# Nanobody substitutions at the interface with a PemK/MazF toxin

The target is an archaeal PemK/MazF family toxin from a type II toxin-antitoxin system.

Target sequence: MGVFKEGDIVIGKVSFADSHIFKIRPTLIIVERFTSNDFVVLYITKTSYSDEYSIPIYANDIETGHIKYIPSYVRVNKPHILPRNKLYNKVAELKEEKMKQITEVWEKYRE

Starting nanobody, numbered sequentially along the chain: EVQLVESGGGLVQPGGSLRLSCAASGFTIRYNNMAWFRQAPGKEREFVAESYRGIPTTYGASVVGRFTMSRDDSKNTVYLQMNSLRAEDTAVYYCAAKVRTPSGTIITYWGQGTLVTVSS

Predicted structure:
């Protein structure tokens, strides 16, 4: 189950710089890297933050597969770089239209 | 039309330095993944460096500590500063970009390359 692409929701092992905590969470692949060893991902959470950086994912946004919590929220304000060996299984794939929405917000707020 | 035009290649002695440039047109480098690759005669294309805004620059193992990739968004140009050059660095150096089309598809574009020769 080797090839991941932009739009895939993949379970990943995410660590946070300000803590010694690892979380196994769904992540959205947003950037294809030139090397296949790394992926830029966005964290997906069940928590709804009251800021402009959360984009909800509803059932109708999913092309294939499923995610445990509907809605879930993509956090566009902090990307993570995950190596291939911290990405486990693909659980879902977003529809192209939803990916365009997320990408436009991500690009807008990366100033 | 997307174009990448490399420049700055030439003949340099071992231990020398050289700075490559890649001028981009048809898209804005600020929001796109940019990279340098190289290809020595008879070898496969080798990863050199990759830069994406907001993400630390990644380098190939053979060049880390000697090469530095940088960006100038105002000039829509990326650079590769090559120091402590060795004969093994002789190659055609290519600039590359992953650019998202309006339909959402990512297309990889390559420049024509610039030749770097490290020889005494």
């Amino acid at each position: 189950m080797g090839v991941f692409k932009e739009g895939d929701i993949v379970i990943g092992k995410v660590s946070f710089a300000d803590s010694h905590i690892f979380k196994i969470r769904p992540t959205l692949i947003i950037v294809e890297r030139f090397t296949s060893n790394d992926f830029v991902v966005l964290y997906i959470t069940k928590t709804s933050y009251s800021d402009e950086y959360s984009i909800p994912i509803y059932a109708n946004d999913i092309e294939t597969g499923h995610i445990k919590y509907i809605p879930s929220y993509v956090r566009v304000n902090k990307p993570h770089i995950l190596p291939r060996n911290k990405l486990y299984n693909k659980v879902a794939e977003l529809k192209e239209e939803k990916m365009k929405q997320i990408t436009e917000v991500w690009e807008k707020y990366r100033e | 039309e997307v174009q990448l035009v490399e420049s700055g290649g030439g003949l340099v002695q071992p231990g020398g330095s050289l700075r490559l440039s890649c001028a981009a047109s048809g898209f804005t480098i600020r929001y796109n993944n940019m990279a340098w690759f190289r290809q020595a005669p008879g070898k496969e294309r080798e990863f050199v460096a990759e830069s994406y805004r907001g993400i630390p620059t990644t380098y190939g193992a053979s060049v880390v500590g000697r090469f530095t990739m940088s960006r100038d968004d105002s000039k829509n140009t990326v650079y590769l500063q090559m120091n402590s050059l060795r004969a093994e660095d002789t190659a055609v150096y290519y600039c590359a970009a992953k650019v998202r089309t309006p339909s959402g598809t990512i297309i990889t574009y390559w420049g024509q390359g610039t030749l770097v020769t490290v020889s005494s």

All structures and outcomes here are computed predictions, and none has been checked by experiment.

## Around the target's Phe34 and C-terminus

Thr108Asp, in the binder's CDR3, has essentially no predicted effect. Both side chains only graze target Phe34. Elsewhere, binder Trp110 gains packing on Phe34 and binder Tyr52 on target Val40, while the CDR1 loop loses polar links to target Glu32 and Glu111. The starting design remains the running best.

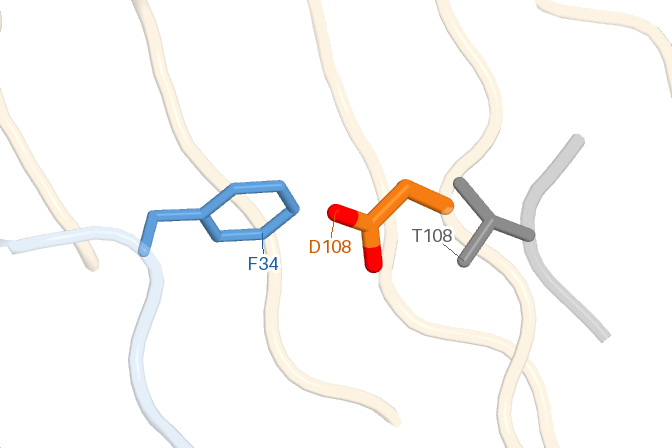
Thr108Asp beside target Phe34, with the old side chain in gray, the new one in orange and target residues in blue. These views use one predicted model apiece and draw its polar contacts as dashes; a bond that most other predictions lack is treated as absent in the text.

Arg30Tyr, in CDR1, performs about as well in silico as the running best and is not kept. Arginine forms a salt bridge with target Glu111, whereas tyrosine hydrogen-bonds to it and packs against it. The charge pairing therefore seems replaceable in this design.

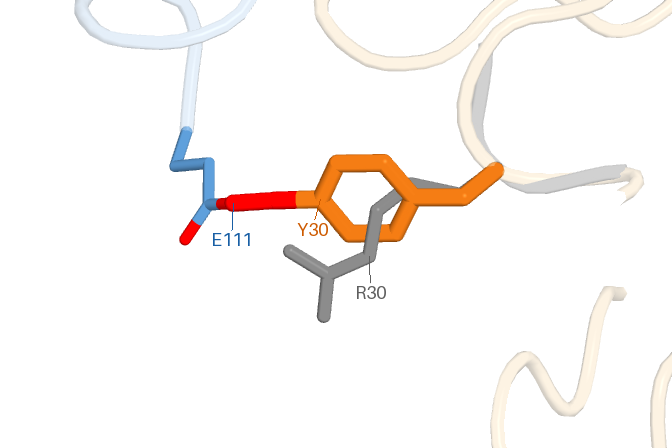
Arg30Tyr and target Glu111, with the old binder superimposed on the new pose.

Tyr52Arg, in CDR2, also leaves the prediction about level, so tyrosine stays. The ring's packing on target Val31, Trp106 and Arg110 gives way to a salt bridge with target Glu107. In this background, the new charge pair may offset the lost packing.

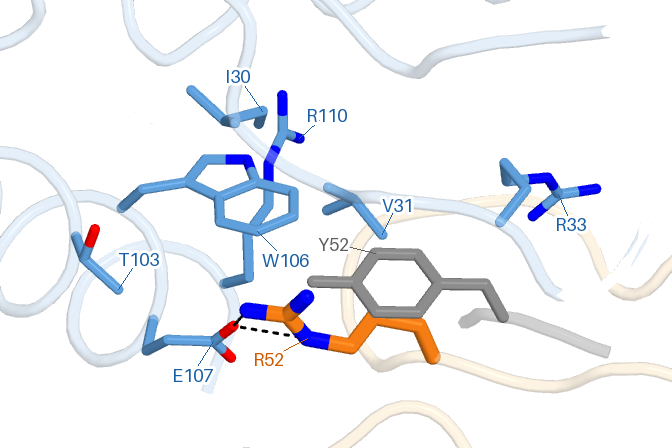
Tyr52Arg among target Val31, Trp106, Glu107, Arg110 and their neighbors.

For Lys98Phe, in CDR3, the predicted effect is negative, and lysine is retained. Lysine lies against target Glu32, Arg33 and Phe34. The variant cannot be placed reliably on the target, so its contacts are unknown, but a rigid ring may fit poorly where a flexible, charged chain lay.

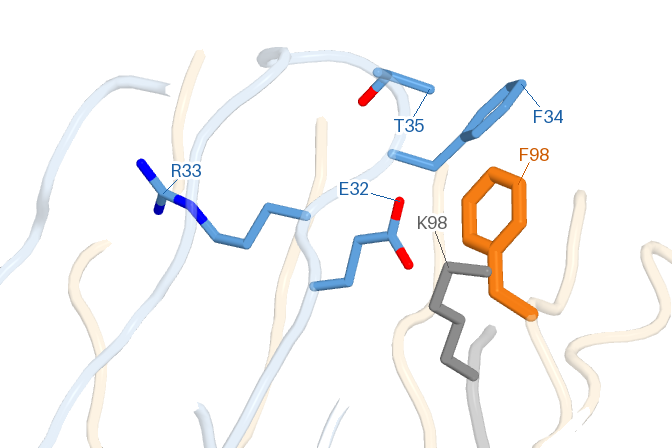
Lys98Phe near target Glu32, Arg33, Phe34 and Thr35.

## CDR1 and CDR3 along the target's helix and Phe34 loop

Tyr31Asn, in CDR1, outperforms the running best in silico and replaces it. Tyrosine hydrogen-bonds to target Glu111, while the shorter asparagine packs on Glu107 in the target's helix. The contacts alone do not explain the gain, though a smaller residue may sit more easily against the helix.

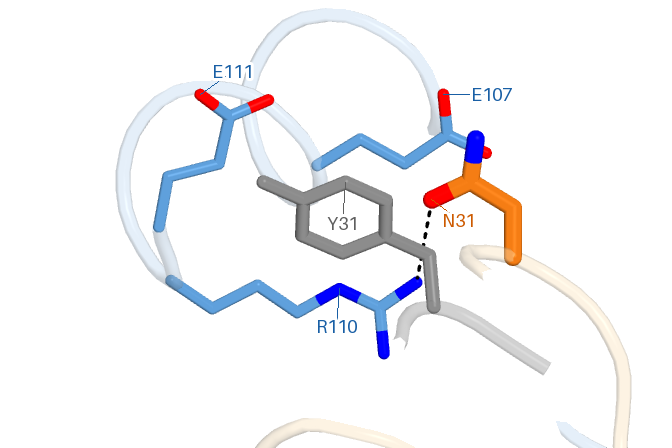
Tyr31Asn with target Glu107, Arg110 and Glu111.

Asn33Leu, also in CDR1, brings a large predicted gain and is carried forward. Asparagine hydrogen-bonds to the backbone of target Glu32 and packs on target Phe34. Leucine gives up that bond but packs across target Val31, Arg33 and Phe34, which suggests that this site favors a nonpolar side chain.

The surrounding contacts shift too. Binder Arg30 gains hydrogen bonds to the backbone of target Glu107 and Tyr109, and binder Asn31 to that of target Thr103. Some packing by binder Arg30, Glu50 and Tyr52 is lost.

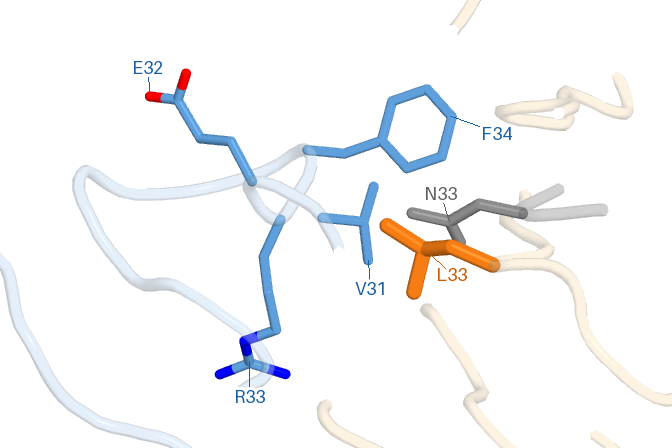
Asn33Leu against target Val31, Glu32, Arg33 and Phe34.

Thr108Val makes no appreciable predicted difference and is not adopted. The binder's threonine now packs on target Phe34, and the similarly shaped valine does the same. The hydroxyl appears to matter little.

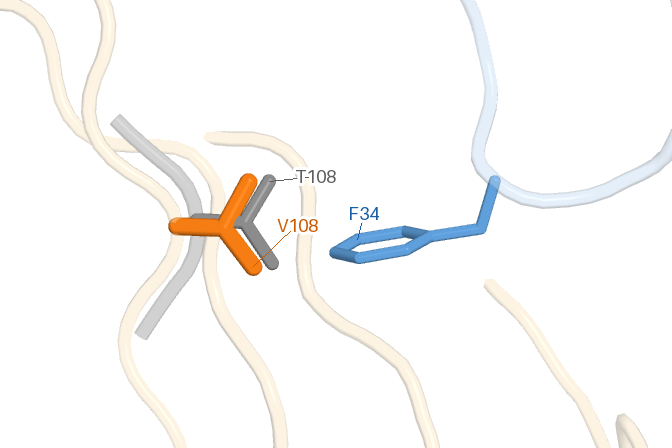
Thr108Val next to target Phe34.

With Asn31Asp, the design is expected to be a weaker binder, so the running best stands. Asparagine hydrogen-bonds to the backbone of target Thr103 and packs on target Trp106 and Glu107. Of these, aspartate keeps only the Glu107 contact, which brings like charges together. Repulsion is a likely cause, and binder Leu33 also loses its packing on target Val31.

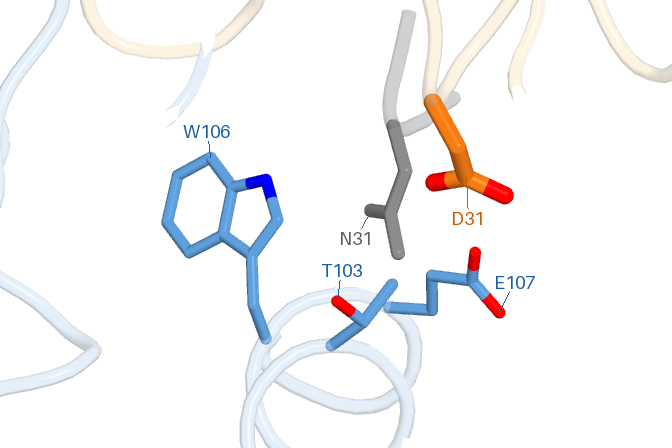
Asn31Asp with target Thr103, Trp106 and Glu107.

Asn31Ile yields a predicted gain and becomes the running best. Isoleucine cannot make the hydrogen bond to target Thr103, but it keeps the packing on target Trp106 and Glu107. A compact nonpolar group probably suits the tryptophan ring and the aliphatic part of the glutamate. In CDR3, binder Arg100 also gains a salt bridge with target Glu96 and packing on target Met99, while binder Ile106 loses contact with target Val31.

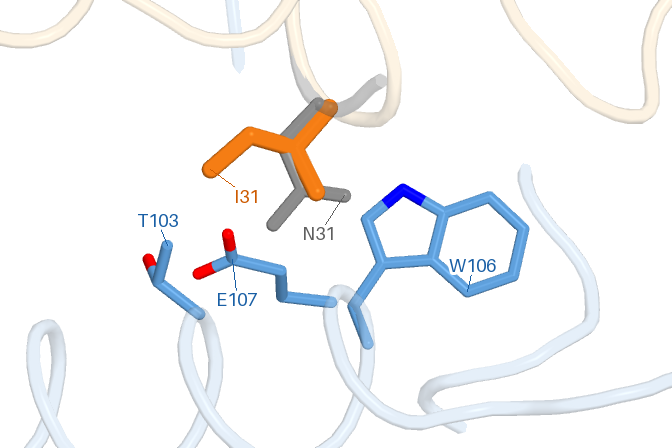
Asn31Ile with target Thr103, Trp106 and Glu107.

The predicted effect of Ser103Gly, in CDR3, is negligible, and serine stays. Either residue makes only glancing contact with target Glu96, so removing the side chain seems to cost little.

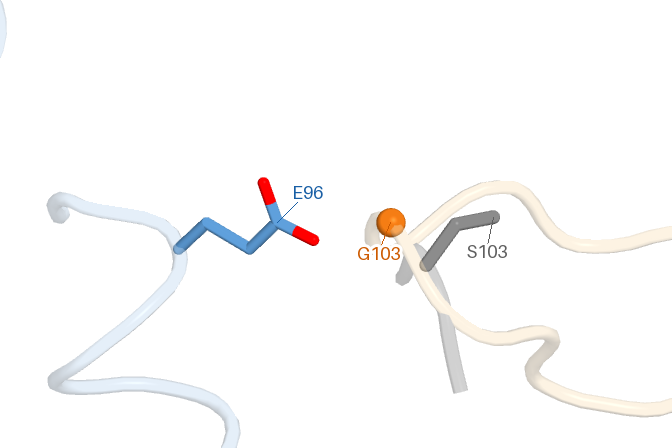
Ser103Gly near target Glu96.

Ile31Phe underperforms the running best in silico by a wide margin and is dropped. Phenylalanine keeps the packing on target Trp106 and Glu107 and extends it to target Ile30 and Thr103. However, binder Tyr52 loses both its hydrogen bond to Trp106 and its packing there. The bulkier ring may disturb that neighboring interaction, consistent with the earlier gain on replacing tyrosine at binder position 31.

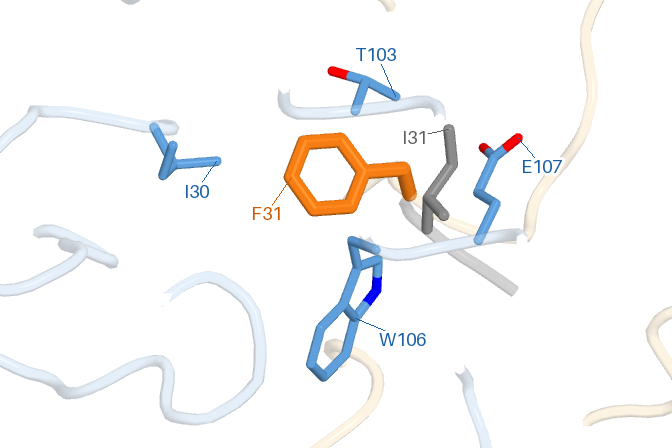
Ile31Phe among target Ile30, Thr103, Trp106 and Glu107.

## CDR2 at the target's Arg33 and Trp106

Glu50Lys, in CDR2, causes a large predicted loss and is not kept. Glutamate packs on target Arg33, forms a salt bridge with it and hydrogen-bonds to the backbone of target Phe34. No dependable bound arrangement emerges for the lysine variant. Reversing the charge presumably turns attraction to Arg33 into repulsion and removes the hydrogen-bond acceptor.

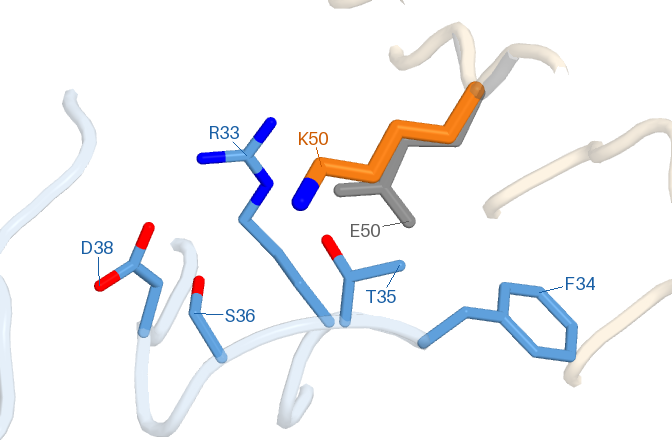
Glu50Lys near target Arg33, Phe34, Thr35, Ser36 and Asp38, with the variant superimposed on the earlier design's pose.

Tyr52Arg, now made in the design carrying Ile31 and Leu33, has a strongly negative predicted effect and is discarded. Here tyrosine packs on target Val40, Pro79 and Trp106 and hydrogen-bonds to Trp106. Arginine again pairs with target Glu107 and packs on target Val31 and Trp106, but it lacks the hydrogen bond and the Val40 and Pro79 contacts. Binder Arg30 also loses its bonds to the target backbone.

The same substitution is neutral in the starting design, where tyrosine makes different contacts. The ring seems to have become harder to replace once CDR1 changed.

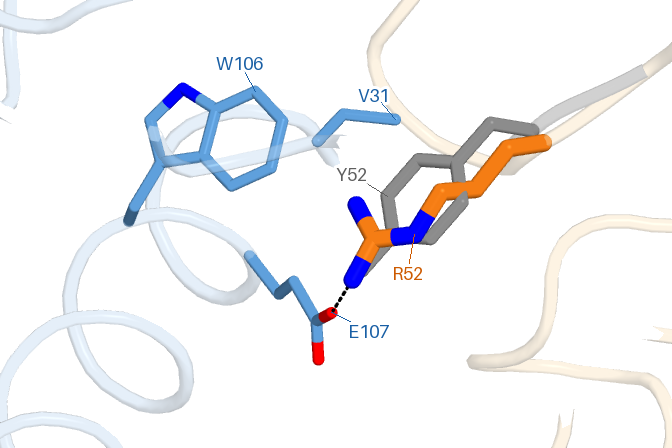
Tyr52Arg with target Val31, Trp106 and Glu107, with the old binder superimposed on the new pose.

Thr58Trp, in CDR2, comes out about even with the running best in silico, and threonine is retained. A hydrogen bond to target Arg33 is exchanged for ring packing on the same residue. Binder Phe37, Glu50 and Lys98 pick up contacts along that target loop, yet these bring no clear predicted benefit.

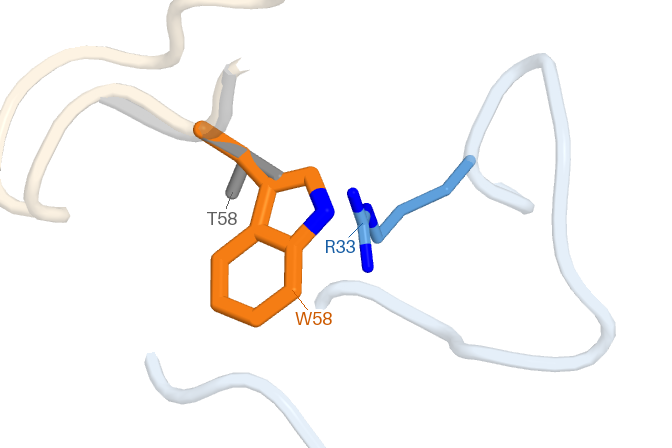
Thr58Trp beside target Arg33.

Tyr52Leu is expected to give a weaker binder and is set aside. Leucine still packs on target Val40 but no longer reaches target Pro79 or Trp106, and it has no hydroxyl for hydrogen bonding. Binder Arg53 also loses packing on Trp106, and binder Leu33 on target Val31. In this background, nonpolar character alone seems unable to replace tyrosine's reach and polar tip.

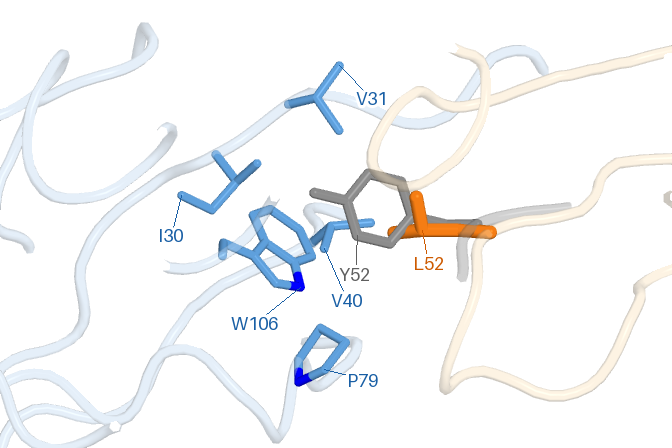
Tyr52Leu among target Ile30, Val31, Val40, Pro79 and Trp106.

## CDR3 near the target's Glu6 and Glu96

Gly104Phe, in CDR3, produces neither a predicted gain nor a loss, so glycine stays. Glycine only brushes target Glu6 and Glu96, while phenylalanine packs on target Glu96 and Met99. Binder Arg100 loses its salt bridge with Glu96, which may cancel the value of the added packing.

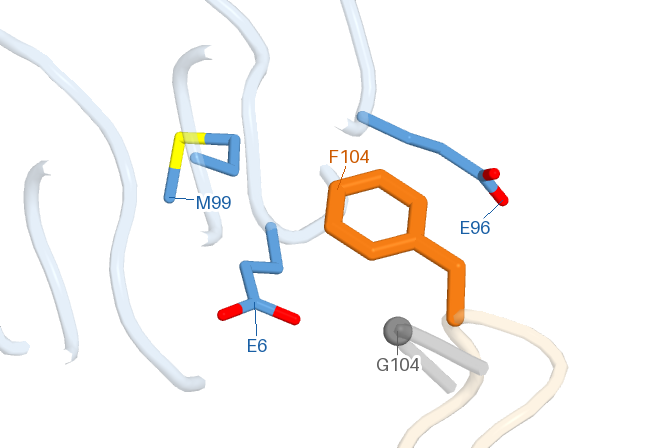
Gly104Phe with target Glu6, Glu96 and Met99.

## The overall best design

The best design differs from the start by Tyr31Ile, reached through asparagine, and Asn33Leu. It far outperforms the starting nanobody in silico, and its interface is predicted with confidence.

Final sequence: EVQLVESGGGLVQPGGSLRLSCAASGFTIRINLMAWFRQAPGKEREFVAESYRGIPTTYGASVVGRFTMSRDDSKNTVYLQMNSLRAEDTAVYYCAAKVRTPSGTIITYWGQGTLVTVSS

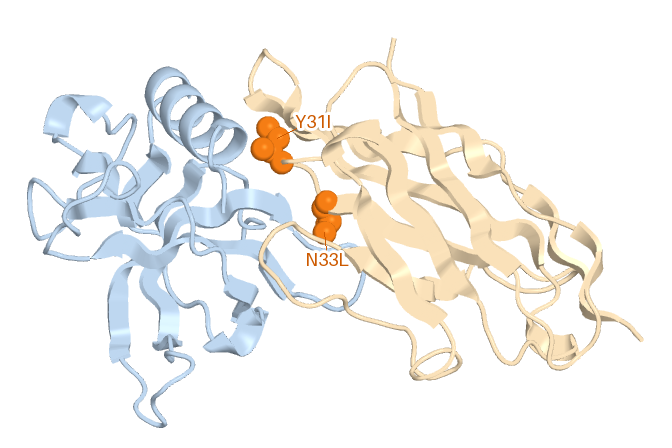
The final complex, with the target in pale blue, the binder in pale orange and the side chains that differ from the start as orange spheres.

## What the predictions favor against this target

The predictions favor nonpolar cover for target Val31 and Phe34. Leucine at binder position 33 supplies it, alongside binder Ala35, Phe37, Ala96, Lys98 and Thr108 around Phe34. Next to this patch, target Arg33 is best met by the negative charge of binder Glu50, and binder position 98 does better with lysine than with phenylalanine.

Against target Trp106 and Glu107, binder position 31 favors a medium-sized nonpolar side chain, with isoleucine the best of those tried. Once Ile31 and Leu33 are present, binder position 52 favors tyrosine, which spans target Val40, Pro79 and Trp106 and hydrogen-bonds to the tryptophan. Binder Ile55 on target Val40 and Ile81, and binder Arg100 between target Glu6 and Glu96, extend the modelled interface, although neither is varied here.

Binder positions 30, 58, 103, 104 and 108 tolerate the substitutions tried without a predicted gain. The changes to avoid in the binder are an aromatic ring or negative charge at 31, a positive charge at 50, phenylalanine at 98, and arginine or leucine at 52 alongside Ile31 and Leu33.